The target is the UPF0284 protein YN1551_0030 from Saccharolobus islandicus: MIKEYYGAETFILNKDFAYILVIGTTDVSLIPGLTIAGATPELTHFTPAADAEYVLLGKCKSINTIPVSPTGIPTPALLTRASLSFINPLKIVVNAGSRILPKIPYIDLQGEPGKDIRKQALSMEKVNNIMENSIKLGEELSNEYELIMIGESIPAGTTTAMATLLALGYDAMDKVSSASPDNPKELKRKVVEEALRNLPTDSLQRLAKVSDPVLLGVAGTSLGFKGKILLAGGTQMTAAAAIINEFDKNKLKDITIGTTKWIVEDKFADMLSLAKQVGVKVLASMLDLSISAYEGIRAYEKGYVKEGVGAGGSAIMALVRGVSNNTLVRKIDELYSELVGSNNLHI

The starting binder is a nanobody, numbered sequentially along its chain: QVQLVETGGGLVQPGGSLRLSCTASGFTFSDYAMNWVRQAPGKGLEWLSGISYSGGSTSYADSVKGRFTISRDNAKNTLYLQMNSLQPDDTAVYFCAREGYWSDTYPFDYWGQGTQVTVSS

Backbone model:
Amino acid sequence: MIKEYYGAETFILNKDFAYILVIGTTDVSLIPGLTIAGATPELTHFTPAADAEYVLLGKCKSINTIPVSPTGIPTPALLTRASLSFINPLKIVVNAGSRILPKIPYIDLQGEPGKDIRKQALSMEKVNNIMENSIKLGEELSNEYELIMIGESIPAGTTTAMATLLALGYDAMDKVSSASPDNPKELKRKVVEEALRNLPTDSLQRLAKVSDPVLLGVAGTSLGFKGKILLAGGTQMTAAAAIINEFDKNKLKDITIGTTKWIVEDKFADMLSLAKQVGVKVLASMLDLSISAYEGIRAYEKGYVKEGVGAGGSAIMALVRGVSNNTLVRKIDELYSELVGSNNLHI
Amino acid sequence: QVQLVETGGGLVQPGGSLRLSCTASGFTFSDYAMNWVRQAPGKGLEWLSGISYSGGSTSYADSVKGRFTISRDNAKNTLYLQMNSLQPDDTAVYFCAREGYWSDTYPFDYWGQGTQVTVSS
Repeated sequence: MIKEYYGAETFILNKDFAYILVIGTTDVSLIPGLTIAGATPELTHFTPAADAEYVLLGKCKSINTIPVSPTGIPTPALLTRASLSFINPLKIVVNAGSRILPKIPYIDLQGEPGKDIRKQALSMEKVNNIMENSIKLGEELSNEYELIMIGESIPAGTTTAMATLLALGYDAMDKVSSASPDNPKELKRKVVEEALRNLPTDSLQRLAKVSDPVLLGVAGTSLGFKGKILLAGGTQMTAAAAIINEFDKNKLKDITIGTTKWIVEDKFADMLSLAKQVGVKVLASMLDLSISAYEGIRAYEKGYVKEGVGAGGSAIMALVRGVSNNTLVRKIDELYSELVGSNNLHI
Repeated sequence: QVQLVETGGGLVQPGGSLRLSCTASGFTFSDYAMNWVRQAPGKGLEWLSGISYSGGSTSYADSVKGRFTISRDNAKNTLYLQMNSLQPDDTAVYFCAREGYWSDTYPFDYWGQGTQVTVSS
């Protein structure tokens, strides 16, 4: 049920751990031509708060609806909550720079929402705040844990991840996940190409220009932590690993990316090429959702969503502890039924 | 390249019916949930209806529930909207839209050019 790449091993994951969810927003998600005119782009700013609330509470407080698409496809936070229900780790929400703050307790890194990467994503002051405070968080967690799992929620985060990898010298054009075949992909390329003009020489200044607060928060927490780290996410976590490698060449020995099969099998991306270039190990959850009673859950098998909020890494953590595929799917279906029933959504 | 082309719009009297079609190409249609969205003159976008990739699940906005029926024919790569009991307030441009990835893309990643529906006496 778990596939291993580049020497990744699962036996180190059967320890007590904290789950760290880093949230933020970027104005890259607002770039015209990607969305319905009107309020829809602004609604993406609520996704990180809603995801964090759902993981912790089993309901959202920051949105007036449920975190399910019009056709019944749920947020990956539902998968994360289901998997973590068998483990019940400490869950810590970390605000790296979100326009909409979750209505739950969180640690604030004193960052800011990412601006348009074509100009300047973050001020150096805010980059320094994020890095210093997230490193301190990682150091503090080292006093209590030998293992942490770090997830992310940031709309448009694959565009900033591509820009970050390219700015650090990796061959990343068109290799990040979720690129649709046509118009959004070409717009993403143009946005990233413009962002990469006139890069400063200093690595941290490059990240201030083209990165996002979540990548920095994930990287800084990892840099400060003295134990084993599961970076729970998709191709965005290869960008986080690249940042980590830039500032501590020896850190990646303690880092593994935990992702989903839908990320590693994505024909329109190449997560494994990115991981190989960066030098980071990968585990993939082979969780089979085809046995779900709900079409909205089975849509993940068609490549919908693919990853987010630590869905792959949390499934790996449950599978390592002996939770079966059937048991995970029954829990996913239970949570989905509760969520849909509360809103009377016709599935 | 992904392409969505709406047809079937036009002028209709109040209480009348129209059937909209959206022909898809450039992707595996049966792998994608599809939606109808409209924009009335001077108004924002209004989501109307969605249908799962298999056609097994449908959903409707309260404003059209009971009057509109979404369907799809995966063998013909075509999405449909049957619109009954049309009223002047239904006057809008109607778009078919492909549902995108929740956390990485906006709700709809590809749109047609739209088809005009005008309801007037």

The site consists largely of loops. From CDR3, binder E99 hydrogen-bonds to target S69 and T71, W102 lies against target P67 and P76, and D104 forms a salt bridge with target K188. CDR2 hydrogen-bonds to target E295, and binder D31 pairs with target K302. All structures and outcomes here are computed and would need experimental confirmation.

## Step 1: Y106→K

The Y106→K variant is predicted to perform worse than the parent sequence, meaning the best design so far. The CDR3 tyrosine rests against target T35 and T44, packing that a flexible, charged lysine may not reproduce. The variant cannot be placed reliably.

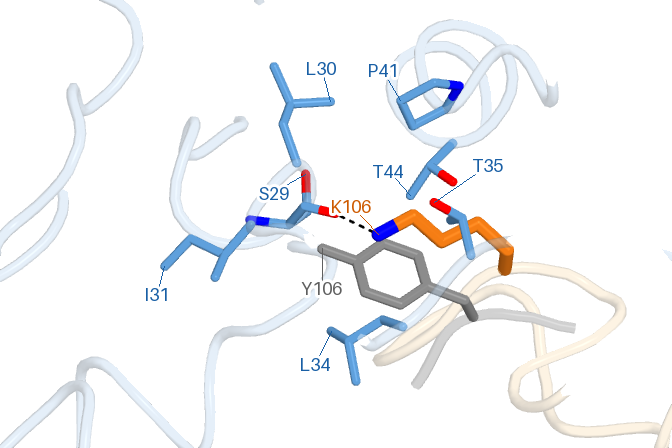
Y106→K near target L34, T35 and T44, with the old side chain gray, the new one orange and target residues blue. Each close-up shows one of several predicted models, with close polar atoms joined by dashes; the text counts only contacts that most of the models share.

## Step 2: S103→R/Y106→A/P107→Y

What S103→R/Y106→A/P107→Y produces is weaker predicted binding. Alanine removes the ring that meets target T35 and T44, while two CDR3 positions with little target contact gain bulk. The resulting structure is uncertain, and no single replacement can be blamed.

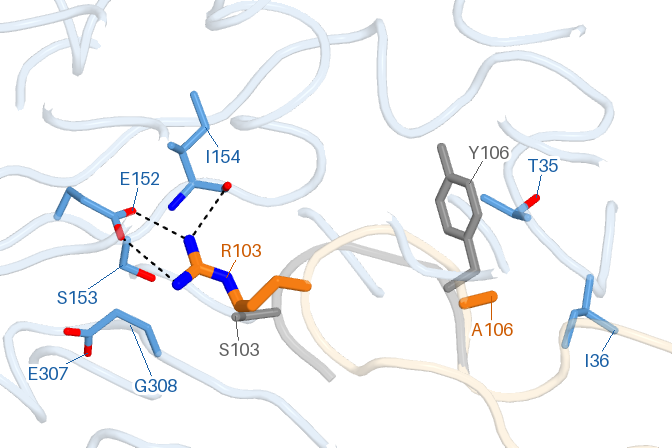
S103→R and Y106→A near target T35, I36, I154 and E307.

## Step 3: S103→R

The binder is altered by S103→R alone, and its modelled grip probably loosens. The serine only grazes target I154, P155, A156 and E307. Arginine may be hard to accommodate in this version of CDR3, but no dependable structure shows why.

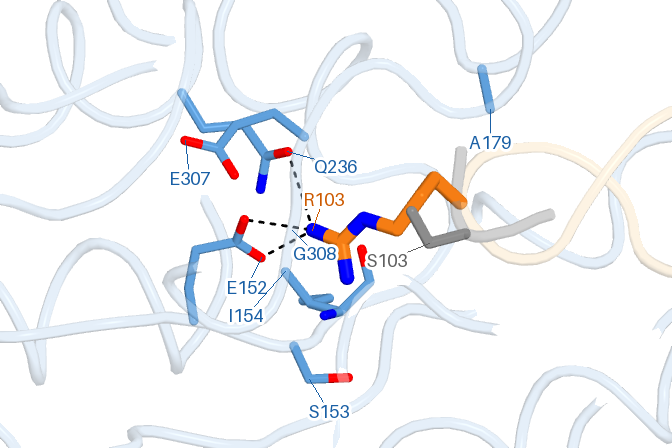
S103→R near target E152, I154 and E307.

## Step 4: G100→S/S103→G

The G100→S/S103→G variant is predicted to perform slightly better and becomes the parent sequence. G103 makes a backbone-to-backbone hydrogen bond with target A156, while S100 brushes target S180 and Y304. The binder shifts: its Y101 gains target P74 and T75, its F108 gains P70, and its W102 loses S69 and T75. Glycine's flexibility may permit the new bond, though either replacement could contribute.

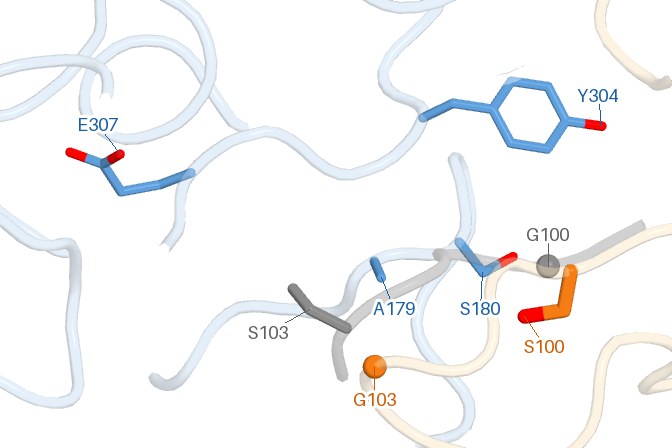
G100→S and S103→G near target S180, Y304 and E307.

## Step 5: P107→L

P107→L produces weaker computed binding. In the parent sequence, this CDR3 proline now sits against target P70. Leucine may disturb that contact or a bend that proline holds, but its placement is unresolved.

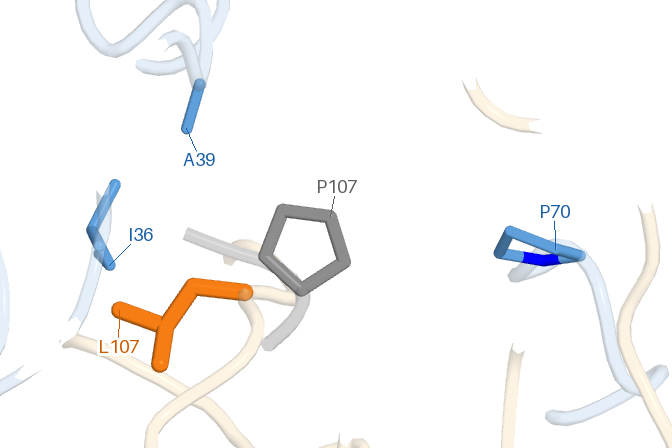
P107→L near target I36, A39 and P70.

## Step 6: Y106→G

With Y106→G, the binder's predicted grip loosens. The tyrosine now only skims target L34, and the variant has no trustworthy structure, so the contacts do not explain the loss.

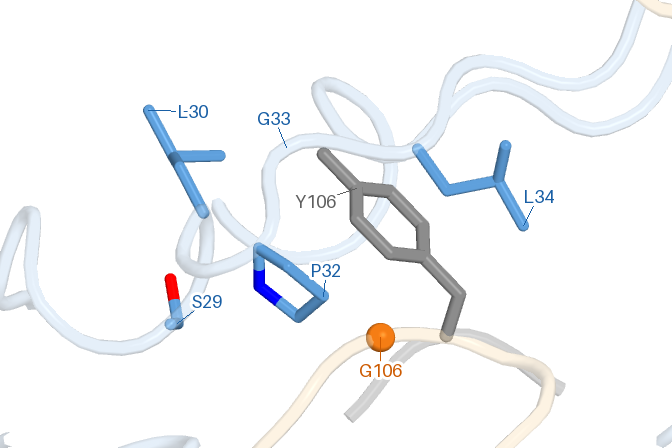
Y106→G near target P32, G33 and L34.

## Step 7: G103→R/Y106→S

The G103→R/Y106→S variant is predicted to perform far better and is carried forward. R103 keeps the backbone bond to target A156, lies against target P76 and forms a salt bridge with target D51. S106 makes only glancing contact. Binder W102 regains target S69, although binder D109 approaches the like-charged target D182.

The salt bridge is a plausible source of the gain, yet arginine probably hurts in step 3. Its value may therefore depend on S100, a smaller residue at 106, or both.

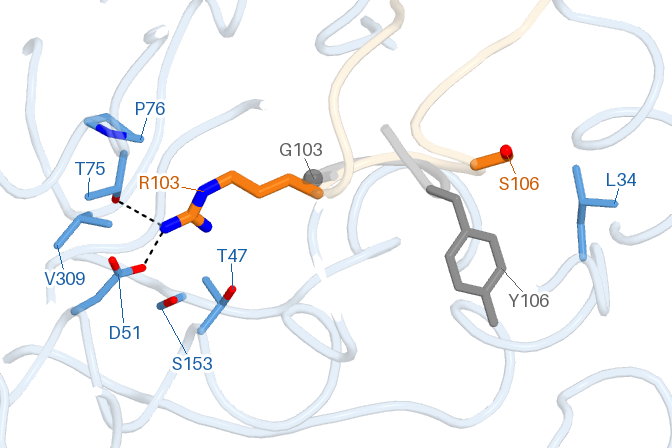
G103→R and Y106→S near target L34, D51 and P76.

## Step 8: S106→G

What S106→G produces is probably weaker predicted binding. Faint contacts with target P32 and L34 disappear, and binder framework residues L45 and W47 lose backbone hydrogen bonds to target A37. Those losses may outweigh new packing elsewhere, such as binder W47 against target I347.

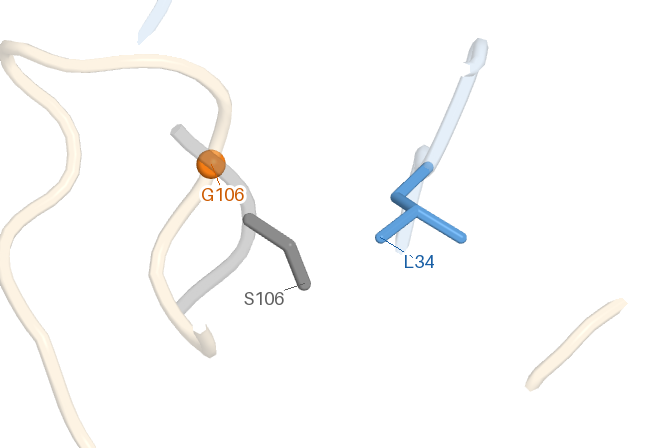
S106→G near target L34.

## Step 9: S57→R/S100→G/P107→Y

The binder is altered by S57→R/S100→G/P107→Y, and its modelled grip loosens sharply. S57 in CDR2 hydrogen-bonds to target E295, a short-range fit that the much longer arginine may not preserve. With no clear placement, its effect cannot be separated from those of the CDR3 replacements.

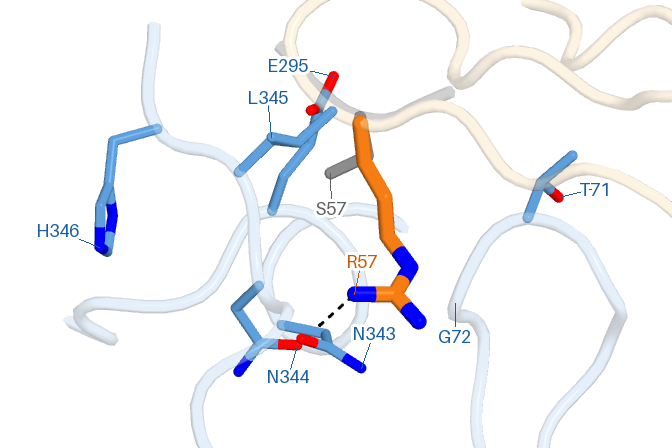
S57→R near target T71, E295 and L345.

## Step 10: S100→G/P107→Y

The S100→G/P107→Y variant is predicted to perform far worse, even with S57 intact. In the parent sequence, S100 lightly touches target S180 and Y304, and P107 grazes target T40. Such marginal contacts suggest a problem of loop shape or crowding, though the new geometry is uncertain.

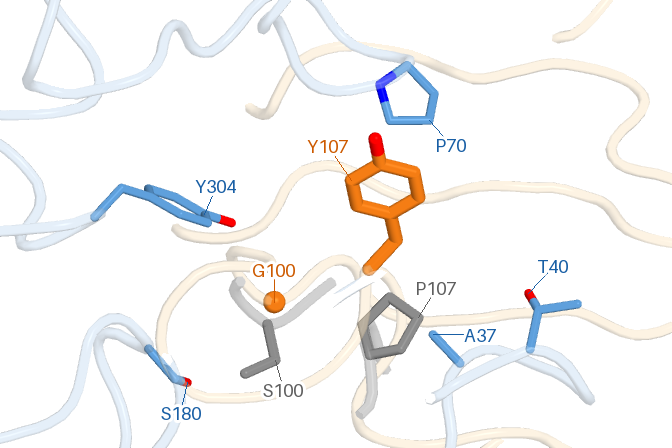
S100→G and P107→Y near target T40, P70, S180 and Y304.

## Step 11: G55→R

G55→R produces far weaker computed binding. This CDR2 glycine hardly meets target E295, and the variant cannot be positioned, so contacts explain little. The turn may need backbone angles that glycine adopts most easily.

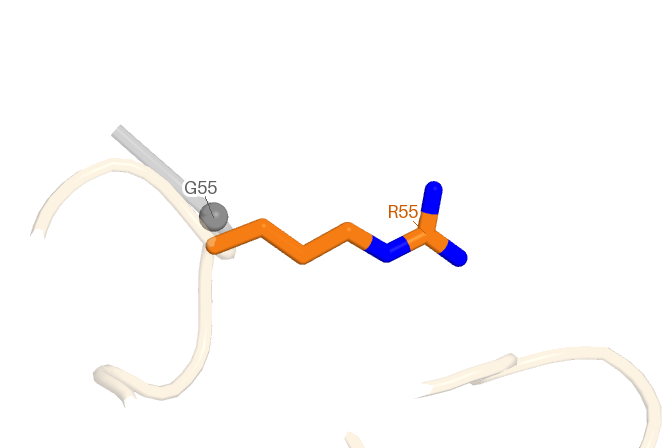
G55→R, with no target residue close enough to be drawn.

## Step 12: S100→G/S106→G/P107→Y

With S100→G/S106→G/P107→Y, the predicted grip loosens greatly and no reliable complex emerges. The replaced residues all touch the target only lightly. Any flexibility added by G106 evidently fails to rescue the pair from step 10.

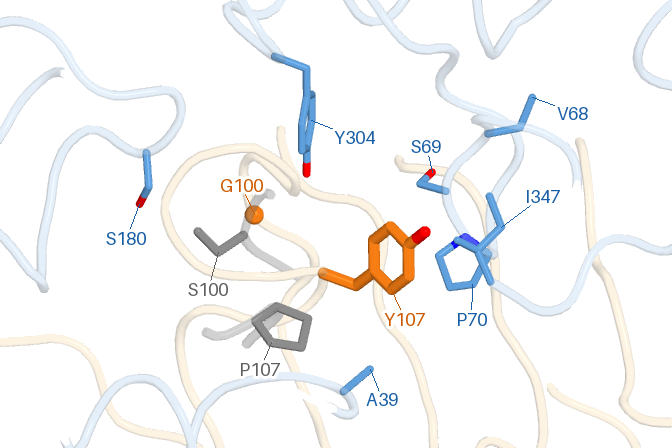
S100→G and P107→Y near target A39, P70, S180 and Y304.

## Step 13: S59→Y/S106→G

The S59→Y/S106→G variant is predicted to perform better and becomes the parent sequence. In CDR2, S59 hydrogen-bonds to the backbone of target P70. Y59 bonds instead to the backbone of target T71 and adds packing against that residue. G106 has no lasting contact, and some CDR3 packing with target P76 and P184 is lost. Since S106→G alone probably hurts the same parent in step 8, tyrosine likely supplies the gain.

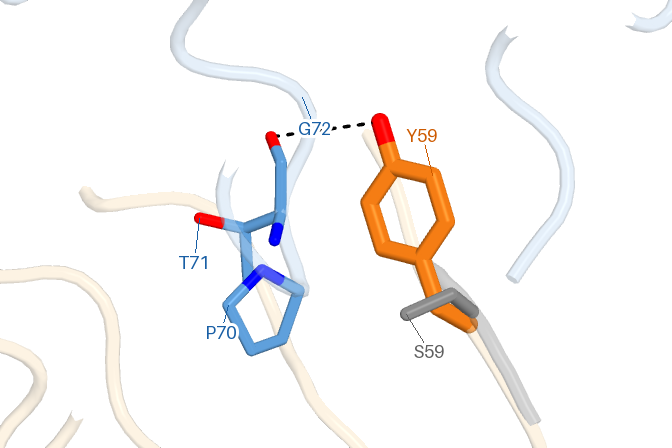
S59→Y near target P70, T71 and G72.

## Step 14: Y59→S/S100→G/G106→S

What Y59→S/S100→G/G106→S produces is probably weaker modelled binding. Binder position 59 gives up target T71 for its earlier bond to P70, and position 100 no longer brushes target S180. Binder R103 recovers target P76, apparently without making up the difference.

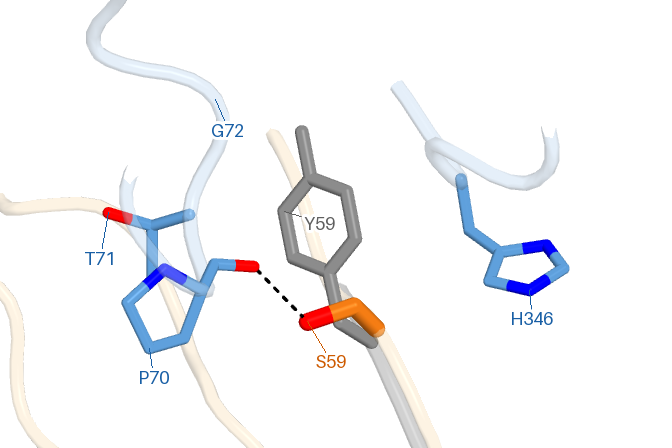
Y59→S near target P70, T71 and H346.

## Step 15: Y59→S/G106→S/P107→Y

The binder is altered by Y59→S/G106→S/P107→Y, and its computed grip becomes far looser. It loses the ring against target T71 and the proline against target I36, and its placement is unclear. Every variant with Y107 fares worse, here even with S100 retained, which implicates that tyrosine without isolating it.

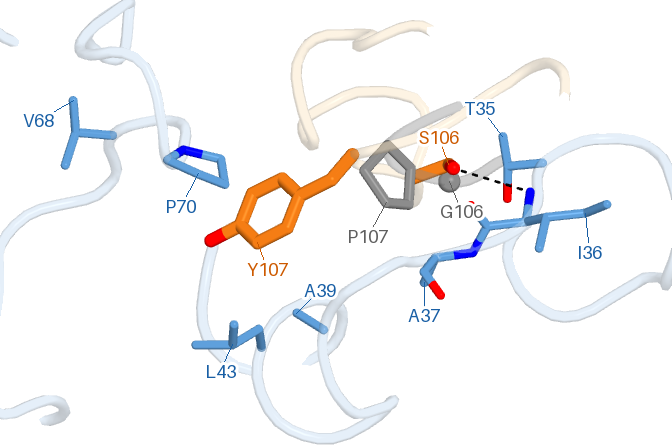
G106→S and P107→Y near target I36, A39 and P70.

## Step 16: S52→T/P107→L

The S52→T/P107→L variant is predicted to perform better and is carried forward. T52 in CDR2 keeps serine's hydrogen bond and packing with target E295. L107 trades proline's contact with target I36 for A39, P70 and I347, a nonpolar patch suited to leucine. Binder Y59 gains target L345 but loses its hydrogen bond to T71, and binder S57 loses one to target E295.

Leucine alone hurts in step 5, so any benefit from it seems to depend on T52 or the intervening replacements.

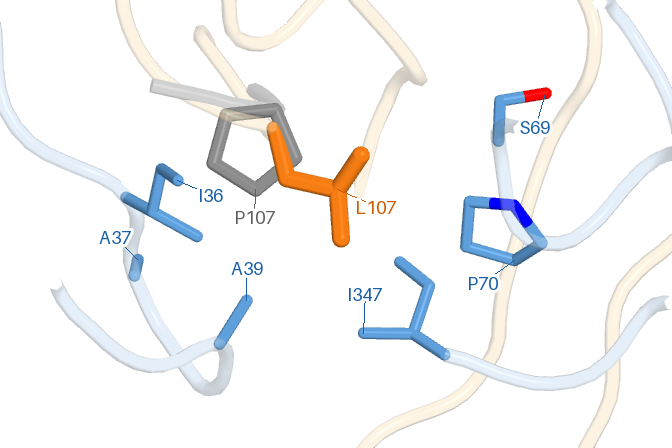
P107→L near target A39, P70 and I347.

## Step 17: T52→H/D104→H/F108→L

T52→H/D104→H/F108→L produces far weaker predicted binding. D104 hydrogen-bonds to target T158, S178 and A179 and pairs with target K188, using a negative charge that histidine lacks. The contacts of binder T52 with target E295 and binder F108 with target P70 are also at risk. The new structure is unreliable, and the loss cannot be apportioned.

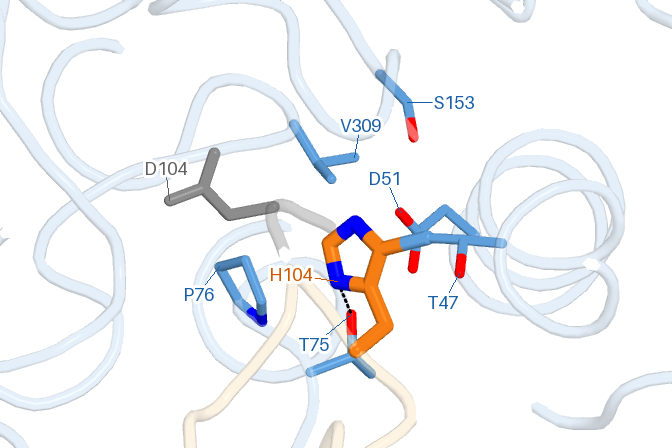
D104→H near target T47, D51 and P76, with the old binder laid onto the new pose.

## The resulting design

The best design comes from step 16 and carries S52→T/S59→Y/G100→S/S103→R/Y106→G/P107→L. It is predicted to bind far better than the start, through a confidently modelled interface.

Its sequence is: QVQLVETGGGLVQPGGSLRLSCTASGFTFSDYAMNWVRQAPGKGLEWLSGITYSGGSTYYADSVKGRFTISRDNAKNTLYLQMNSLQPDDTAVYFCARESYWRDTGLFDYWGQGTQVTVSS

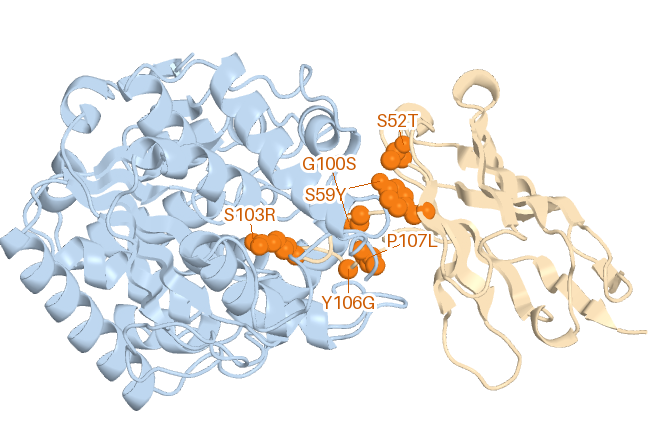
The whole final complex, with the target pale blue, the binder pale orange and side chains that differ from the start as orange spheres.

## What the predictions favor

The predictions favor complementary charges in CDR3: arginine at 103 for target D51, and aspartate at 104 for target K188 and nearby hydroxyls. Around them, binder E99 bonds to target S69 and T71, while aromatic Y101 and W102 supply packing. Nonpolar L107 and F108 join framework W47 around target P70.

In CDR2, they favor small hydroxyl side chains at 52 and 54 for target E295, and tyrosine at 59 for target T71. In CDR1, acidic D31 matches target K302.

They disfavor arginine in place of binder G55, lysine at 106, combinations containing Y107, and replacing T52, D104 and F108 together. R103, G106 and L107 each look unfavorable, or probably so, when introduced alone, so the predictions support them only in the company of the other replacements.